Engineer: The target is Protein unc-13 homolog B-like, from Deuterostomia: MSLLCVRVKKAKLQGPPDKFNAYVTLKVQNVKSTTITVRGDQPCWEQDFMFEISRLDLGLIVEVWNKGLIWDTMLGTAWIPTQKHLPFRGGGPW

The starting binder is a nanobody: QVQLQESGGGLVQAGGSLRLSCAASGSSIKDDPAGWYRQAPGKQREFVAISYFFITYYAGSVKGRFTISRDNAKNTVYLQMNSLEPEDTAVYYCNVYKGLRDYWGQGTQVTVSA

Backbone model:
Amino acid sequence: MSLLCVRVKKAKLQGPPDKFNAYVTLKVQNVKSTTITVRGDQPCWEQDFMFEISRLDLGLIVEVWNKGLIWDTMLGTAWIPTQKHLPFRGGGPW
Amino acid sequence: QVQLQESGGGLVQAGGSLRLSCAASGSSIKDDPAGWYRQAPGKQREFVAISYFFITYYAGSVKGRFTISRDNAKNTVYLQMNSLEPEDTAVYYCNVYKGLRDYWGQGTQVTVSA
């Protein structure tokens, strides 16, 4: 069992501050965690999450959402791998 | 085309601190995942910490002791290592994922003596 510790800090969103009520969703394997929702174009979540996971090879999926009255819209997403398949014993000048 | 140069490694007693730096040249890395991996003798390279925009994440074994940060004006990524233990002894590698490619530095040795 491995631990993955994630901090969701402060973002700067592109657009008028009154258009944003944003939250972040983190997905690791079959586990999902979500930040609080923060208004403005510079949401400051500063939340920590801990995931107990069996493998890190799937990485971390991050989604940024904007909460709406009827439906939420995805502002962006990223996949951040943690395991690299490139074992490296120092580069040569090759 | 990104070149990475680590610095700041060395020998330190348990309980001590070190700050690693990874200076990038060739291209800006401000919009790219960047982080640190380490490899002890006879072991596989393992994840330590990654920074990407407003996200930082750490292996559980280093959480609370290590802090990753960036200075985008200097195109540099840092790893502040506090409360070092002998088990932290390894070669530490900087990694940047840019343009669907991984770029690696040459590594910097960190040795923590009892």
């Amino acid at each position: 069992m491995s631990l993955l510790c994630v901090r969701v800090k402060k973002a700067k969103l592109q657009g008028p501050p009154d258009k944003f009520n944003a939250y972040v969703t983190l997905k690791v394997q079959n586990v999902k965690s979500t930040t609080i929702t923060v208004r403005g174009d510079q949401p400051c979540w500063e939340q920590d999450f801990m995931f107990e996971i069996s493998r890190l090879d799937l990485g971390l999926i991050v989604e940024v959402w904007n909460k709406g009255l009827i439906w939420d819209t995805m502002l962006g997403t990223a996949w951040i791998p943690t395991q690299k398949h490139l074992p490296f014993r120092g580069g040569g000048p090759w | 085309q990104v070149q990475l140069q680590e610095s700041g490694g060395g020998l330190v007693q348990a309980g001590g601190s070190l700050r690693l730096s990874c200076a990038a040249s060739g291209s800006s890395i401000k919009d790219d995942p960047a982080g640190w991996y380490r490899q002890a003798p006879g072991k596989q390279r393992e994840f330590v910490a990654i920074s990407y925009f407003f996200i930082t994440y750490y292996a559980g074994s280093v959480k609370g002791r290590f802090t990753i940060s960036r200075d985008n004006a200097k195109n540099t990524v840092y790893l502040q290592m506090n409360s070092l233990e002998p088990e932290d002894t390894a070669v530490y590698y900087c990694n940047v994922y840019k343009g669907l490619r991984d770029y690696w530095g040459q590594g910097t040795q960190v040795t923590v003596s009892a």

Numbering runs sequentially along each chain, without an antibody scheme. What does the site look like?

Analyst: The target offers largely hydrophobic strands, including Leu4, Val6, Val8, Val62 and Ile80, and a more polar loop from Pro81 through Lys84 and beyond. The binder's CDR2 lies along the strand containing Val6, while its framework and CDR3 meet the loop. All structures and effects here are computed, and none is confirmed by experiment. Each design makes substitutions in the template, the best binder so far.

Engineer: Classify the predicted effect on binding of phenylalanine 53 to arginine with tyrosine 97 to phenylalanine.

Analyst: Greatly decreased. The binder's Phe53 has no consistent target contact, and Tyr97 only grazes the target's Lys84, yet the design has no reliable placement. The contacts don't explain this loss.

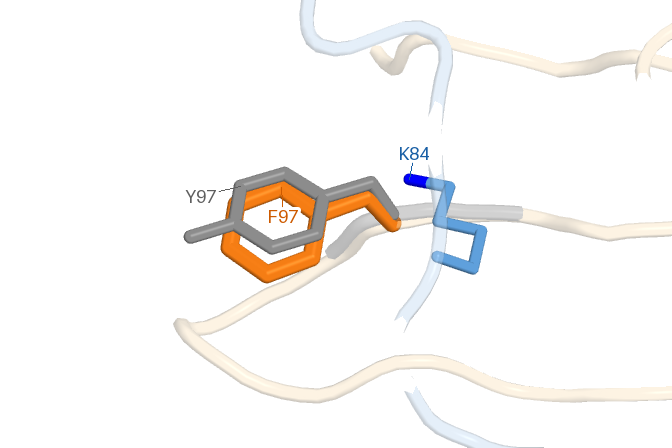
Tyrosine 97 to phenylalanine near the target's Lys84, overlaid on the template's pose, with the old side chain gray, the new one orange and target residues blue. Throughout, dashed lines are the polar contacts of just the one model drawn; some don't hold up in repeat predictions, and the text doesn't count them.

Engineer: What's the predicted binding outcome of isoleucine 55 to alanine with aspartate 102 to arginine?

Analyst: A large reduction, with no dependable pose. Ile55 in CDR2 rests against the target's Val8 and Val62, which alanine may be too short to reach. Asp102 in CDR3 forms a salt bridge with the target's Lys84, where arginine could bring like charges together.

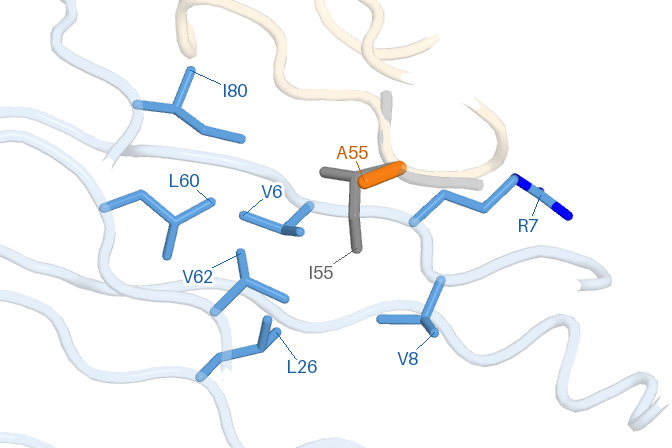
Isoleucine 55 to alanine, overlaid on the template's pose, near the target's Val8 and Val62.

Engineer: How would tyrosine 52 to arginine with aspartate 102 to threonine change the binder's engagement with the target?

Analyst: It sharply weakens predicted engagement, leaving the pose uncertain. Tyr52 in CDR2 covers the target's Ala78 and Ile80, a nonpolar patch that probably suits a charge poorly. Threonine also gives up the salt bridge, so the causes can't be separated.

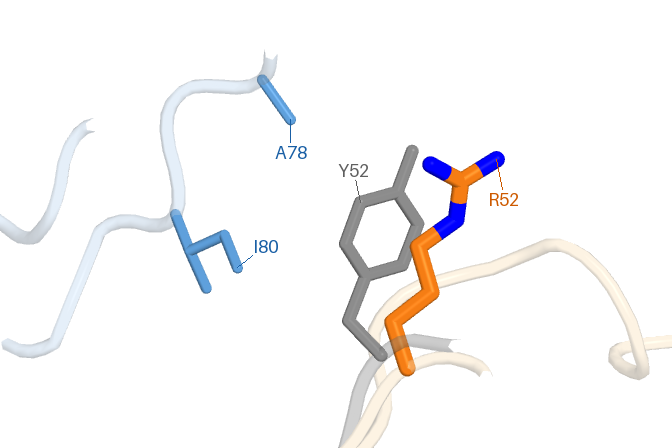
Tyrosine 52 to arginine, overlaid on the template's pose, beside the target's Ala78 and Ile80.

Engineer: What happens to binding when the binder carries phenylalanine 54 to lysine and aspartate 102 to glutamate?

Analyst: Predicted binding deteriorates badly, and no clear pose emerges. Phe54 in CDR2 nestles among target residues including Val8, Ala11, Val24, Trp45, Val62 and Val64. Glutamate preserves the charge at 102, so I suspect the cost of burying lysine in that oily pocket.

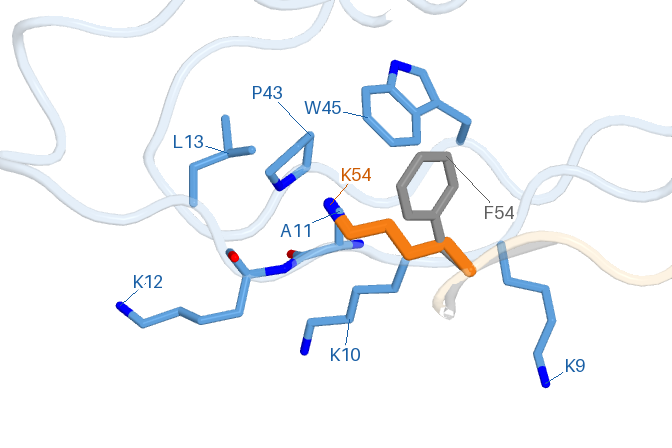
Phenylalanine 54 to lysine, overlaid on the template's pose, near the target's Lys9, Ala11 and Trp45.

Engineer: Does phenylalanine 53 to arginine with tyrosine 57 to glycine reduce the binder's affinity?

Analyst: Yes, predicted affinity falls steeply, with no trustworthy placement. Tyr57 in CDR2 lies against the target's Leu4, Val6, Leu60, Ile80 and Thr82, and hydrogen bonds to backbone at Ile80 and Pro81. Glycine would leave that space empty, though Arg53 may also contribute.

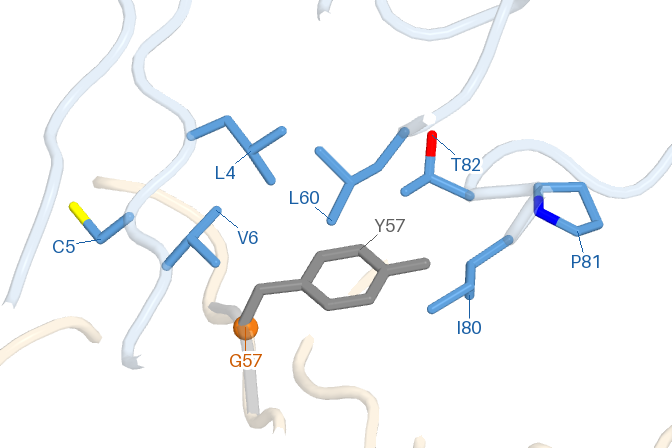
Tyrosine 57 to glycine, overlaid on the template's pose, among the target's Leu4, Val6 and Ile80.

Engineer: What does tyrosine 58 to arginine with leucine 100 to glycine do to binding?

Analyst: It strengthens predicted binding, and this design becomes the template. Position 58 in CDR2 keeps its backbone hydrogen bond to the target's Cys5, and position 100 in CDR3 has no regular contact before or after. Elsewhere, the binder's Pro33 and Tyr52 gain the target's Phe88, and Phe54 gains its Trp94. Asp102 stops packing against Lys84 but keeps the salt bridge. The benefit seems indirect, and neither substitution can claim it alone.

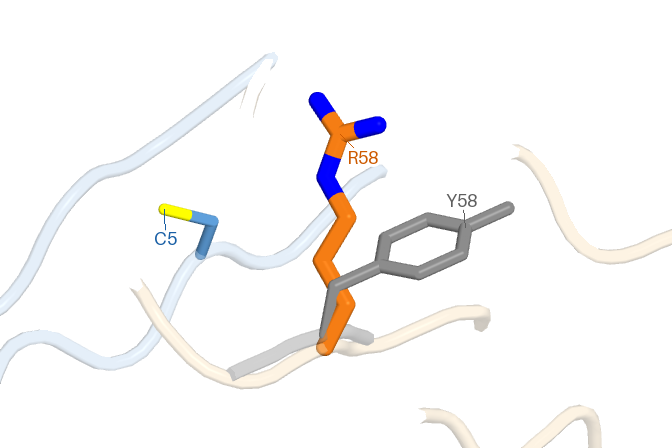
Tyrosine 58 to arginine beside the target's Cys5.

Engineer: With Arg58 and Gly100 carried forward, classify the predicted effect of tyrosine 52 to phenylalanine with aspartate 102 to glycine.

Analyst: Greatly decreased, with no reliable pose. Tyr52 now touches the target's Ile80 and Phe88, which phenylalanine should also be able to do. Losing the hydroxyl may matter, or glycine may loosen CDR3 while removing the bridge to Lys84.

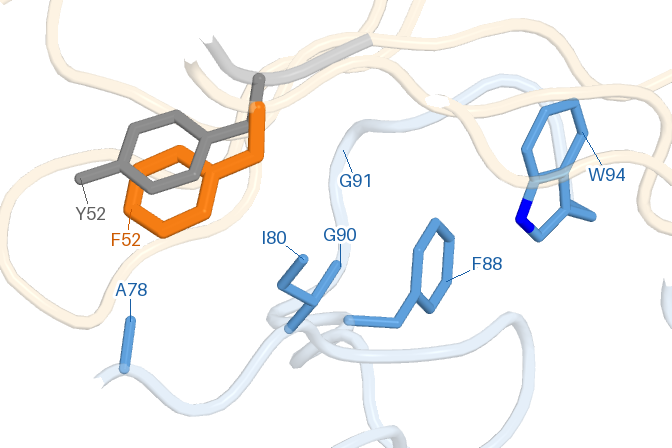
Tyrosine 52 to phenylalanine near the target's Ile80 and Phe88.

Engineer: What's the binding outcome of tyrosine 97 to arginine with aspartate 102 to threonine?

Analyst: A large predicted reduction, and the placement is unresolved. In this template, Tyr97 in CDR3 leans on the target's Phe88. The pair removes that ring and makes CDR3 more positive near the target's Lys84, plausibly a poor match.

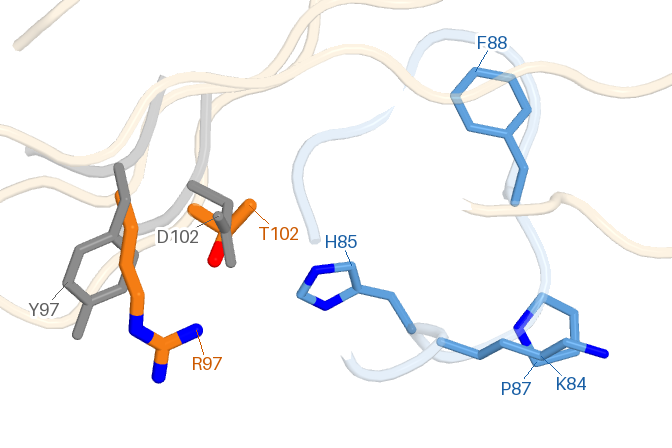
Tyrosine 97 to arginine and aspartate 102 to threonine near the target's Lys84 and Phe88.

Engineer: How would phenylalanine 53 to aspartate with phenylalanine 54 to glycine change engagement?

Analyst: It is predicted to weaken engagement severely, with no convincing pose. Both CDR2 rings now contact the target's Trp94, and Phe54 also fills the pocket by Val8. Glycine can still make backbone hydrogen bonds, but an emptied pocket and an added charge probably cost too much.

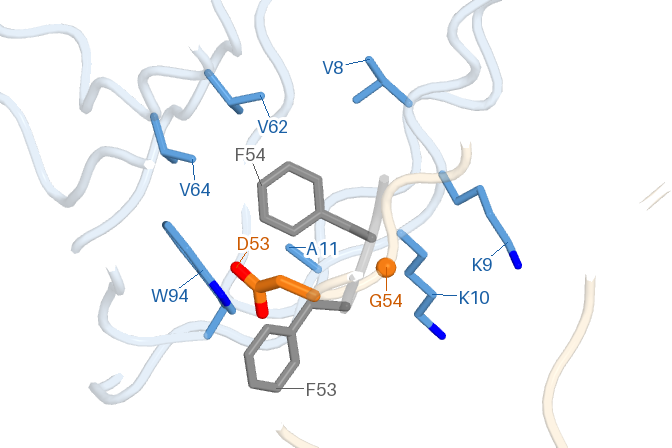
Phenylalanine 54 to glycine and phenylalanine 53 to aspartate, overlaid on the template's pose, near the target's Val8 and Trp94.

Engineer: What happens to binding with tyrosine 52 to asparagine and tyrosine 97 to tryptophan?

Analyst: Binding probably deteriorates, though the model still finds a pose. Asn52 keeps the target's Ile80 but loses Phe88, and Trp97 trades Phe88 for a glancing touch on Lys84. The binder's Pro33 also loses Phe88, and Phe54 loses Trp94. Asp102 packs against Lys84 again, apparently too little to replace the aromatic contacts.

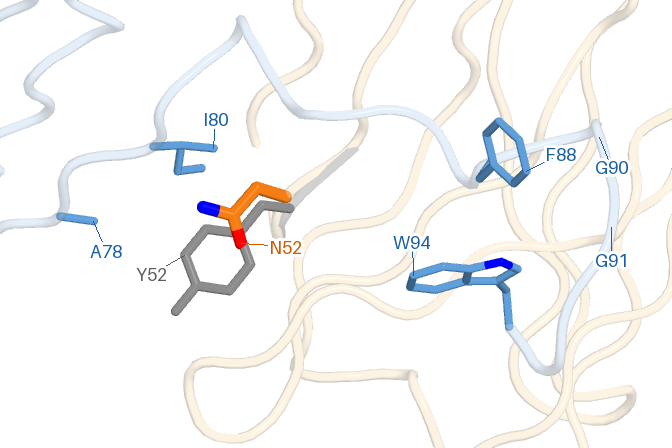
Tyrosine 52 to asparagine near the target's Ile80 and Phe88.

Engineer: Does asparagine 95 to arginine with tyrosine 97 to alanine reduce affinity?

Analyst: Yes, the predicted drop is large, and no firm pose remains. Asn95 in CDR3 hydrogen bonds to the target's Lys84, which a long, positive arginine could crowd and repel. Alanine also removes the ring that meets the target's Phe88.

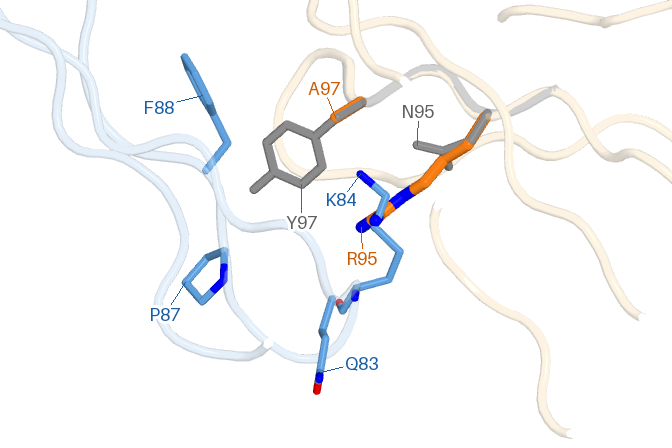
Asparagine 95 to arginine and tyrosine 97 to alanine, overlaid on the template's pose, near the target's Lys84 and Phe88.

Engineer: What does isoleucine 55 to aspartate with threonine 56 to glutamate do to binding?

Analyst: It greatly weakens predicted binding, leaving the placement in doubt. Thr56 in CDR2 pairs with the target's Arg7 through backbone, which glutamate could in principle preserve. The likelier problem is aspartate against the target's Val8 and Val62, where its charge has no partner.

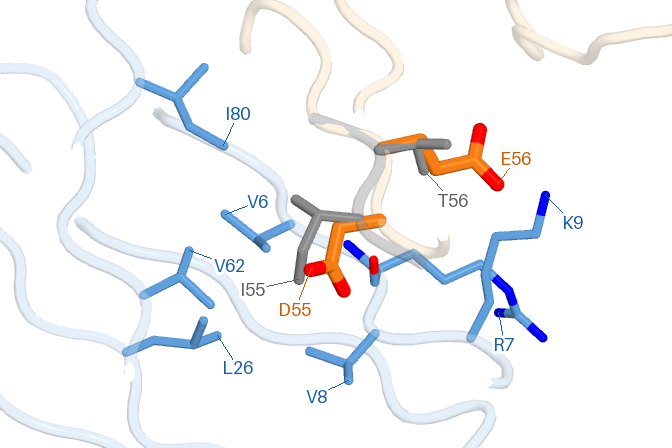
Isoleucine 55 to aspartate and threonine 56 to glutamate, overlaid on the template's pose, near the target's Arg7, Val8 and Val62.

Engineer: Classify the predicted effect of asparagine 95 to aspartate with tyrosine 97 to phenylalanine.

Analyst: Essentially unchanged, so the template stays. Asp95 turns the hydrogen bond with the target's Lys84 into a salt bridge, while Phe97 leaves Phe88 and only brushes Lys84. The binder's Tyr37 and Phe47 lose the target's Thr82, and Tyr52 loses Phe88. The gain and losses may cancel. Phe97 being tolerated here casts suspicion on Arg53 in the first design, although the template differs.

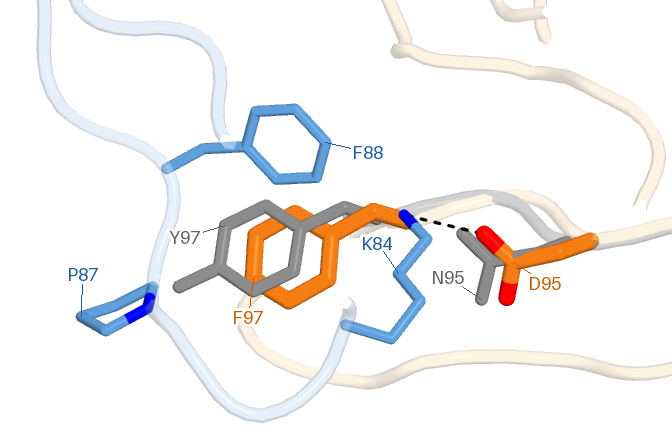
Asparagine 95 to aspartate and tyrosine 97 to phenylalanine near the target's Lys84 and Phe88.

Engineer: What's the binding outcome of phenylalanine 54 to aspartate with tyrosine 57 to methionine?

Analyst: A steep predicted reduction, without a credible pose. Aspartate puts a charge into the target's pocket around Val8 and Trp45, probably the larger penalty. Methionine stays hydrophobic beside the target's Leu4 and Val6, but its own effect is hidden.

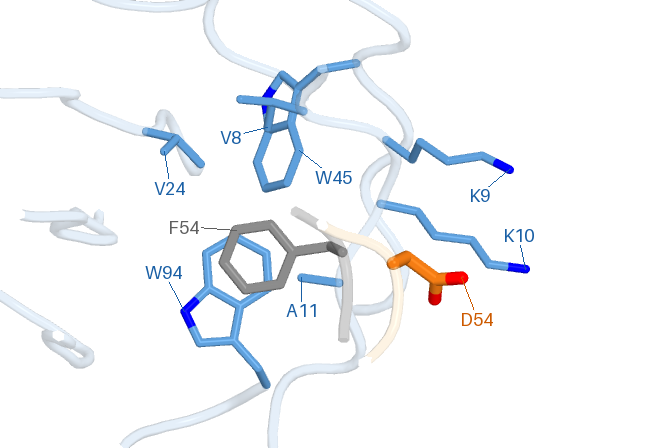
Phenylalanine 54 to aspartate near the target's Val8, Val24 and Trp45.

Engineer: How would tyrosine 52 to glycine with tyrosine 57 to phenylalanine change engagement?

Analyst: Predicted engagement weakens drastically, and the pose is unreliable. Glycine removes the side chain covering the target's Ile80 and Phe88, and may make CDR2 floppier. Phenylalanine keeps the ring at 57 without the hydroxyl that can bond to target backbone. This pair can't show whether that hydroxyl matters.

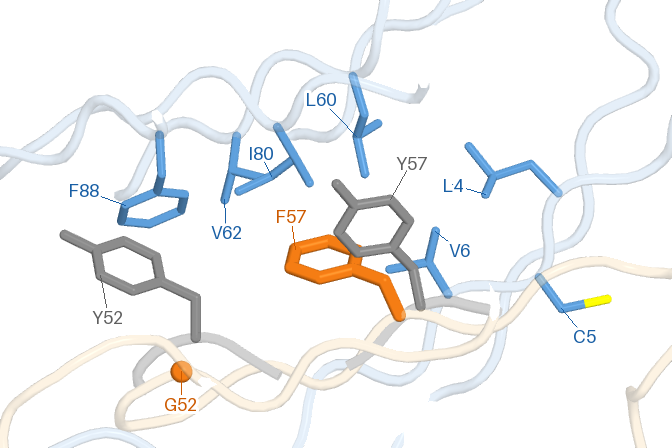
Tyrosine 57 to phenylalanine and tyrosine 52 to glycine near the target's Val6, Ile80 and Phe88.

Engineer: What happens to binding with phenylalanine 53 to asparagine and asparagine 95 to tyrosine?

Analyst: The prediction deteriorates sharply, with no settled placement. Position 53 loses the ring that touches the target's Trp94, while bulky tyrosine replaces the small hydrogen-bonding partner of the target's Lys84. Either could be responsible.

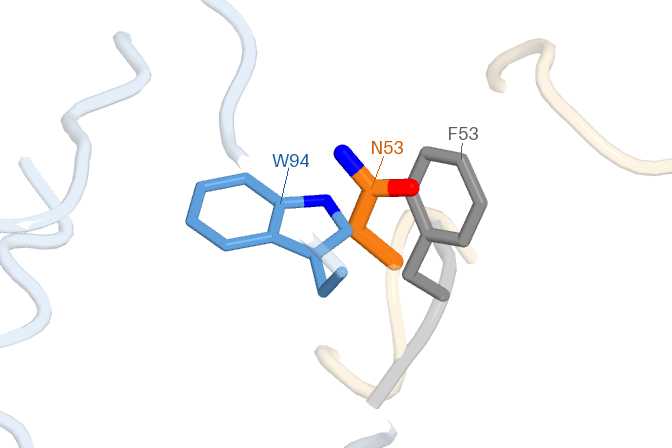
Phenylalanine 53 to asparagine, overlaid on the template's pose, beside the target's Trp94.

Engineer: Does phenylalanine 53 to glutamine with arginine 58 to phenylalanine reduce affinity?

Analyst: Yes, it reduces predicted affinity, although a pose survives. Gln53 lets go of the target's Trp94, which may account for the decline. Phe58 keeps the backbone bond to the target's Cys5, as tyrosine and arginine do, so the contacts reveal no side-chain preference there.

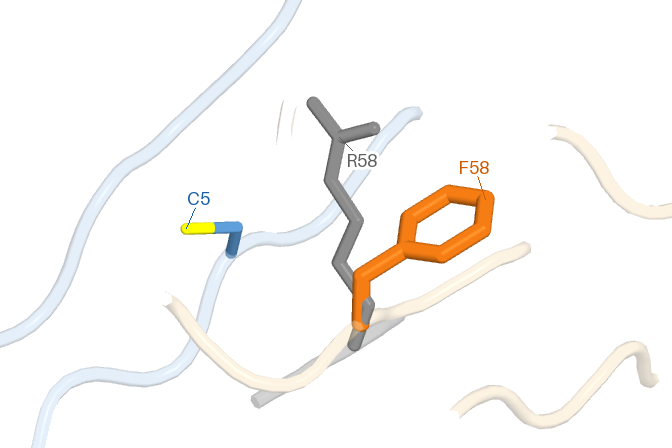
Arginine 58 to phenylalanine beside the target's Cys5.

Engineer: What does phenylalanine 54 to histidine with threonine 56 to leucine do to binding?

Analyst: It weakens binding greatly in the model, with no dependable pose. Histidine keeps a ring, but a smaller, more polar one that probably suits the target's pocket poorly. Leucine lacks threonine's strand-favoring branch and might disturb the pairing with the target's Arg7.

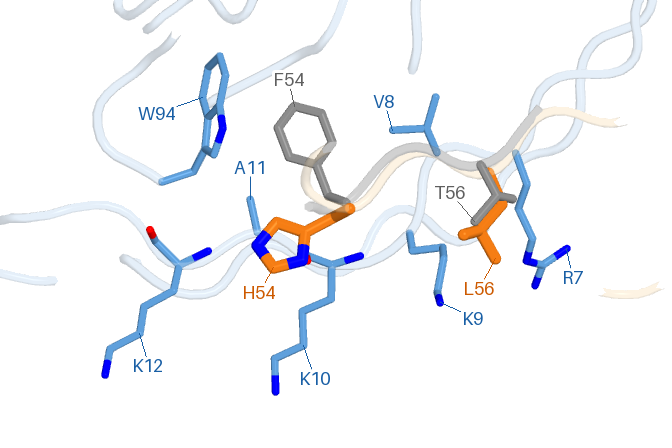
Phenylalanine 54 to histidine and threonine 56 to leucine, overlaid on the template's pose, near the target's Arg7, Val8 and Ala11.

Engineer: Classify the predicted effect of tyrosine 57 to isoleucine with aspartate 102 to tyrosine.

Analyst: Greatly increased, and this design becomes the template. Ile57 gives up the hydrogen bonds to target backbone, but keeps Leu4, Val6, Ile80 and Thr82 and adds Leu60. Tyr102 abandons the Lys84 salt bridge to lie against the target's Pro81 and hydrogen bond to Gln83. The pose shifts: the binder's Pro33 moves from Phe88 to Pro81, and Tyr37 from Thr82 and Lys84 to Gln83 and Leu86. The compact isoleucine may let the loop fit differently, but the credit belongs to the pair. Neither the old hydroxyl bonds nor the salt bridge appears essential.

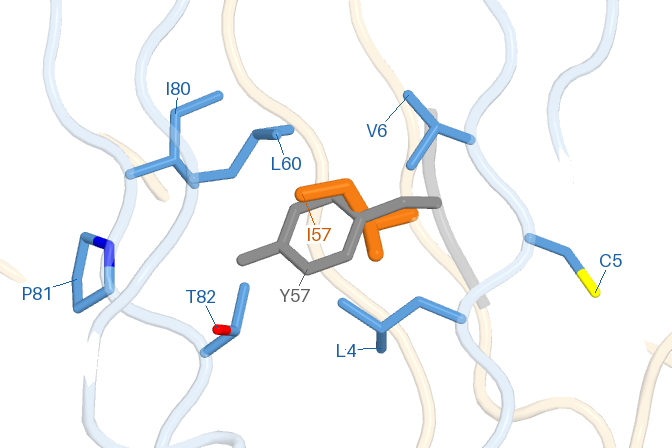
Tyrosine 57 to isoleucine among the target's Leu4, Val6, Leu60 and Ile80.

Engineer: Which design is best overall?

Analyst: That last one, carrying Ile57, Arg58, Gly100 and Tyr102. It is predicted to bind far better than the start, with a confidently modelled interface. Its sequence is: QVQLQESGGGLVQAGGSLRLSCAASGSSIKDDPAGWYRQAPGKQREFVAISYFFITIRAGSVKGRFTISRDNAKNTVYLQMNSLEPEDTAVYYCNVYKGGRYYWGQGTQVTVSA

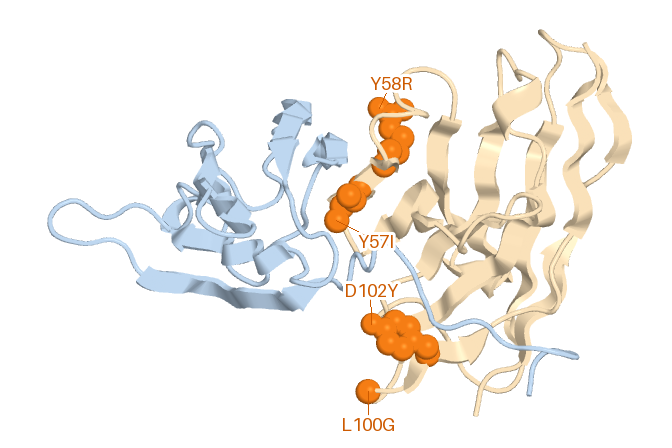
The whole final complex, with the target pale blue, the binder pale orange and side chains that differ from the start as orange spheres.

Engineer: What does this target want from a binder?

Analyst: The predictions favor a hydrophobic CDR2 paired along the target's strand, with binder positions 54, 56, 58 and 60 bonding backbone to backbone with Lys9, Arg7, Cys5 and Leu3. They favor phenylalanine at 54 for the pocket around Val8 and Trp45, branched aliphatic side chains at 55 and 57, and tyrosine at 52 over Ala78 and Ile80. Phe53 and Thr56 are worth keeping, since every design replacing either fares worse.

At the target's loop, they favor the binder's Tyr97 and Tyr102 against Pro81, with Tyr102 and the framework's Tyr37 hydrogen bonding to Gln83. They disfavor charged, polar or tiny replacements at 52 through 55, and arginine near the target's Lys84. Because every design changes two residues, these preferences for single positions remain inferences.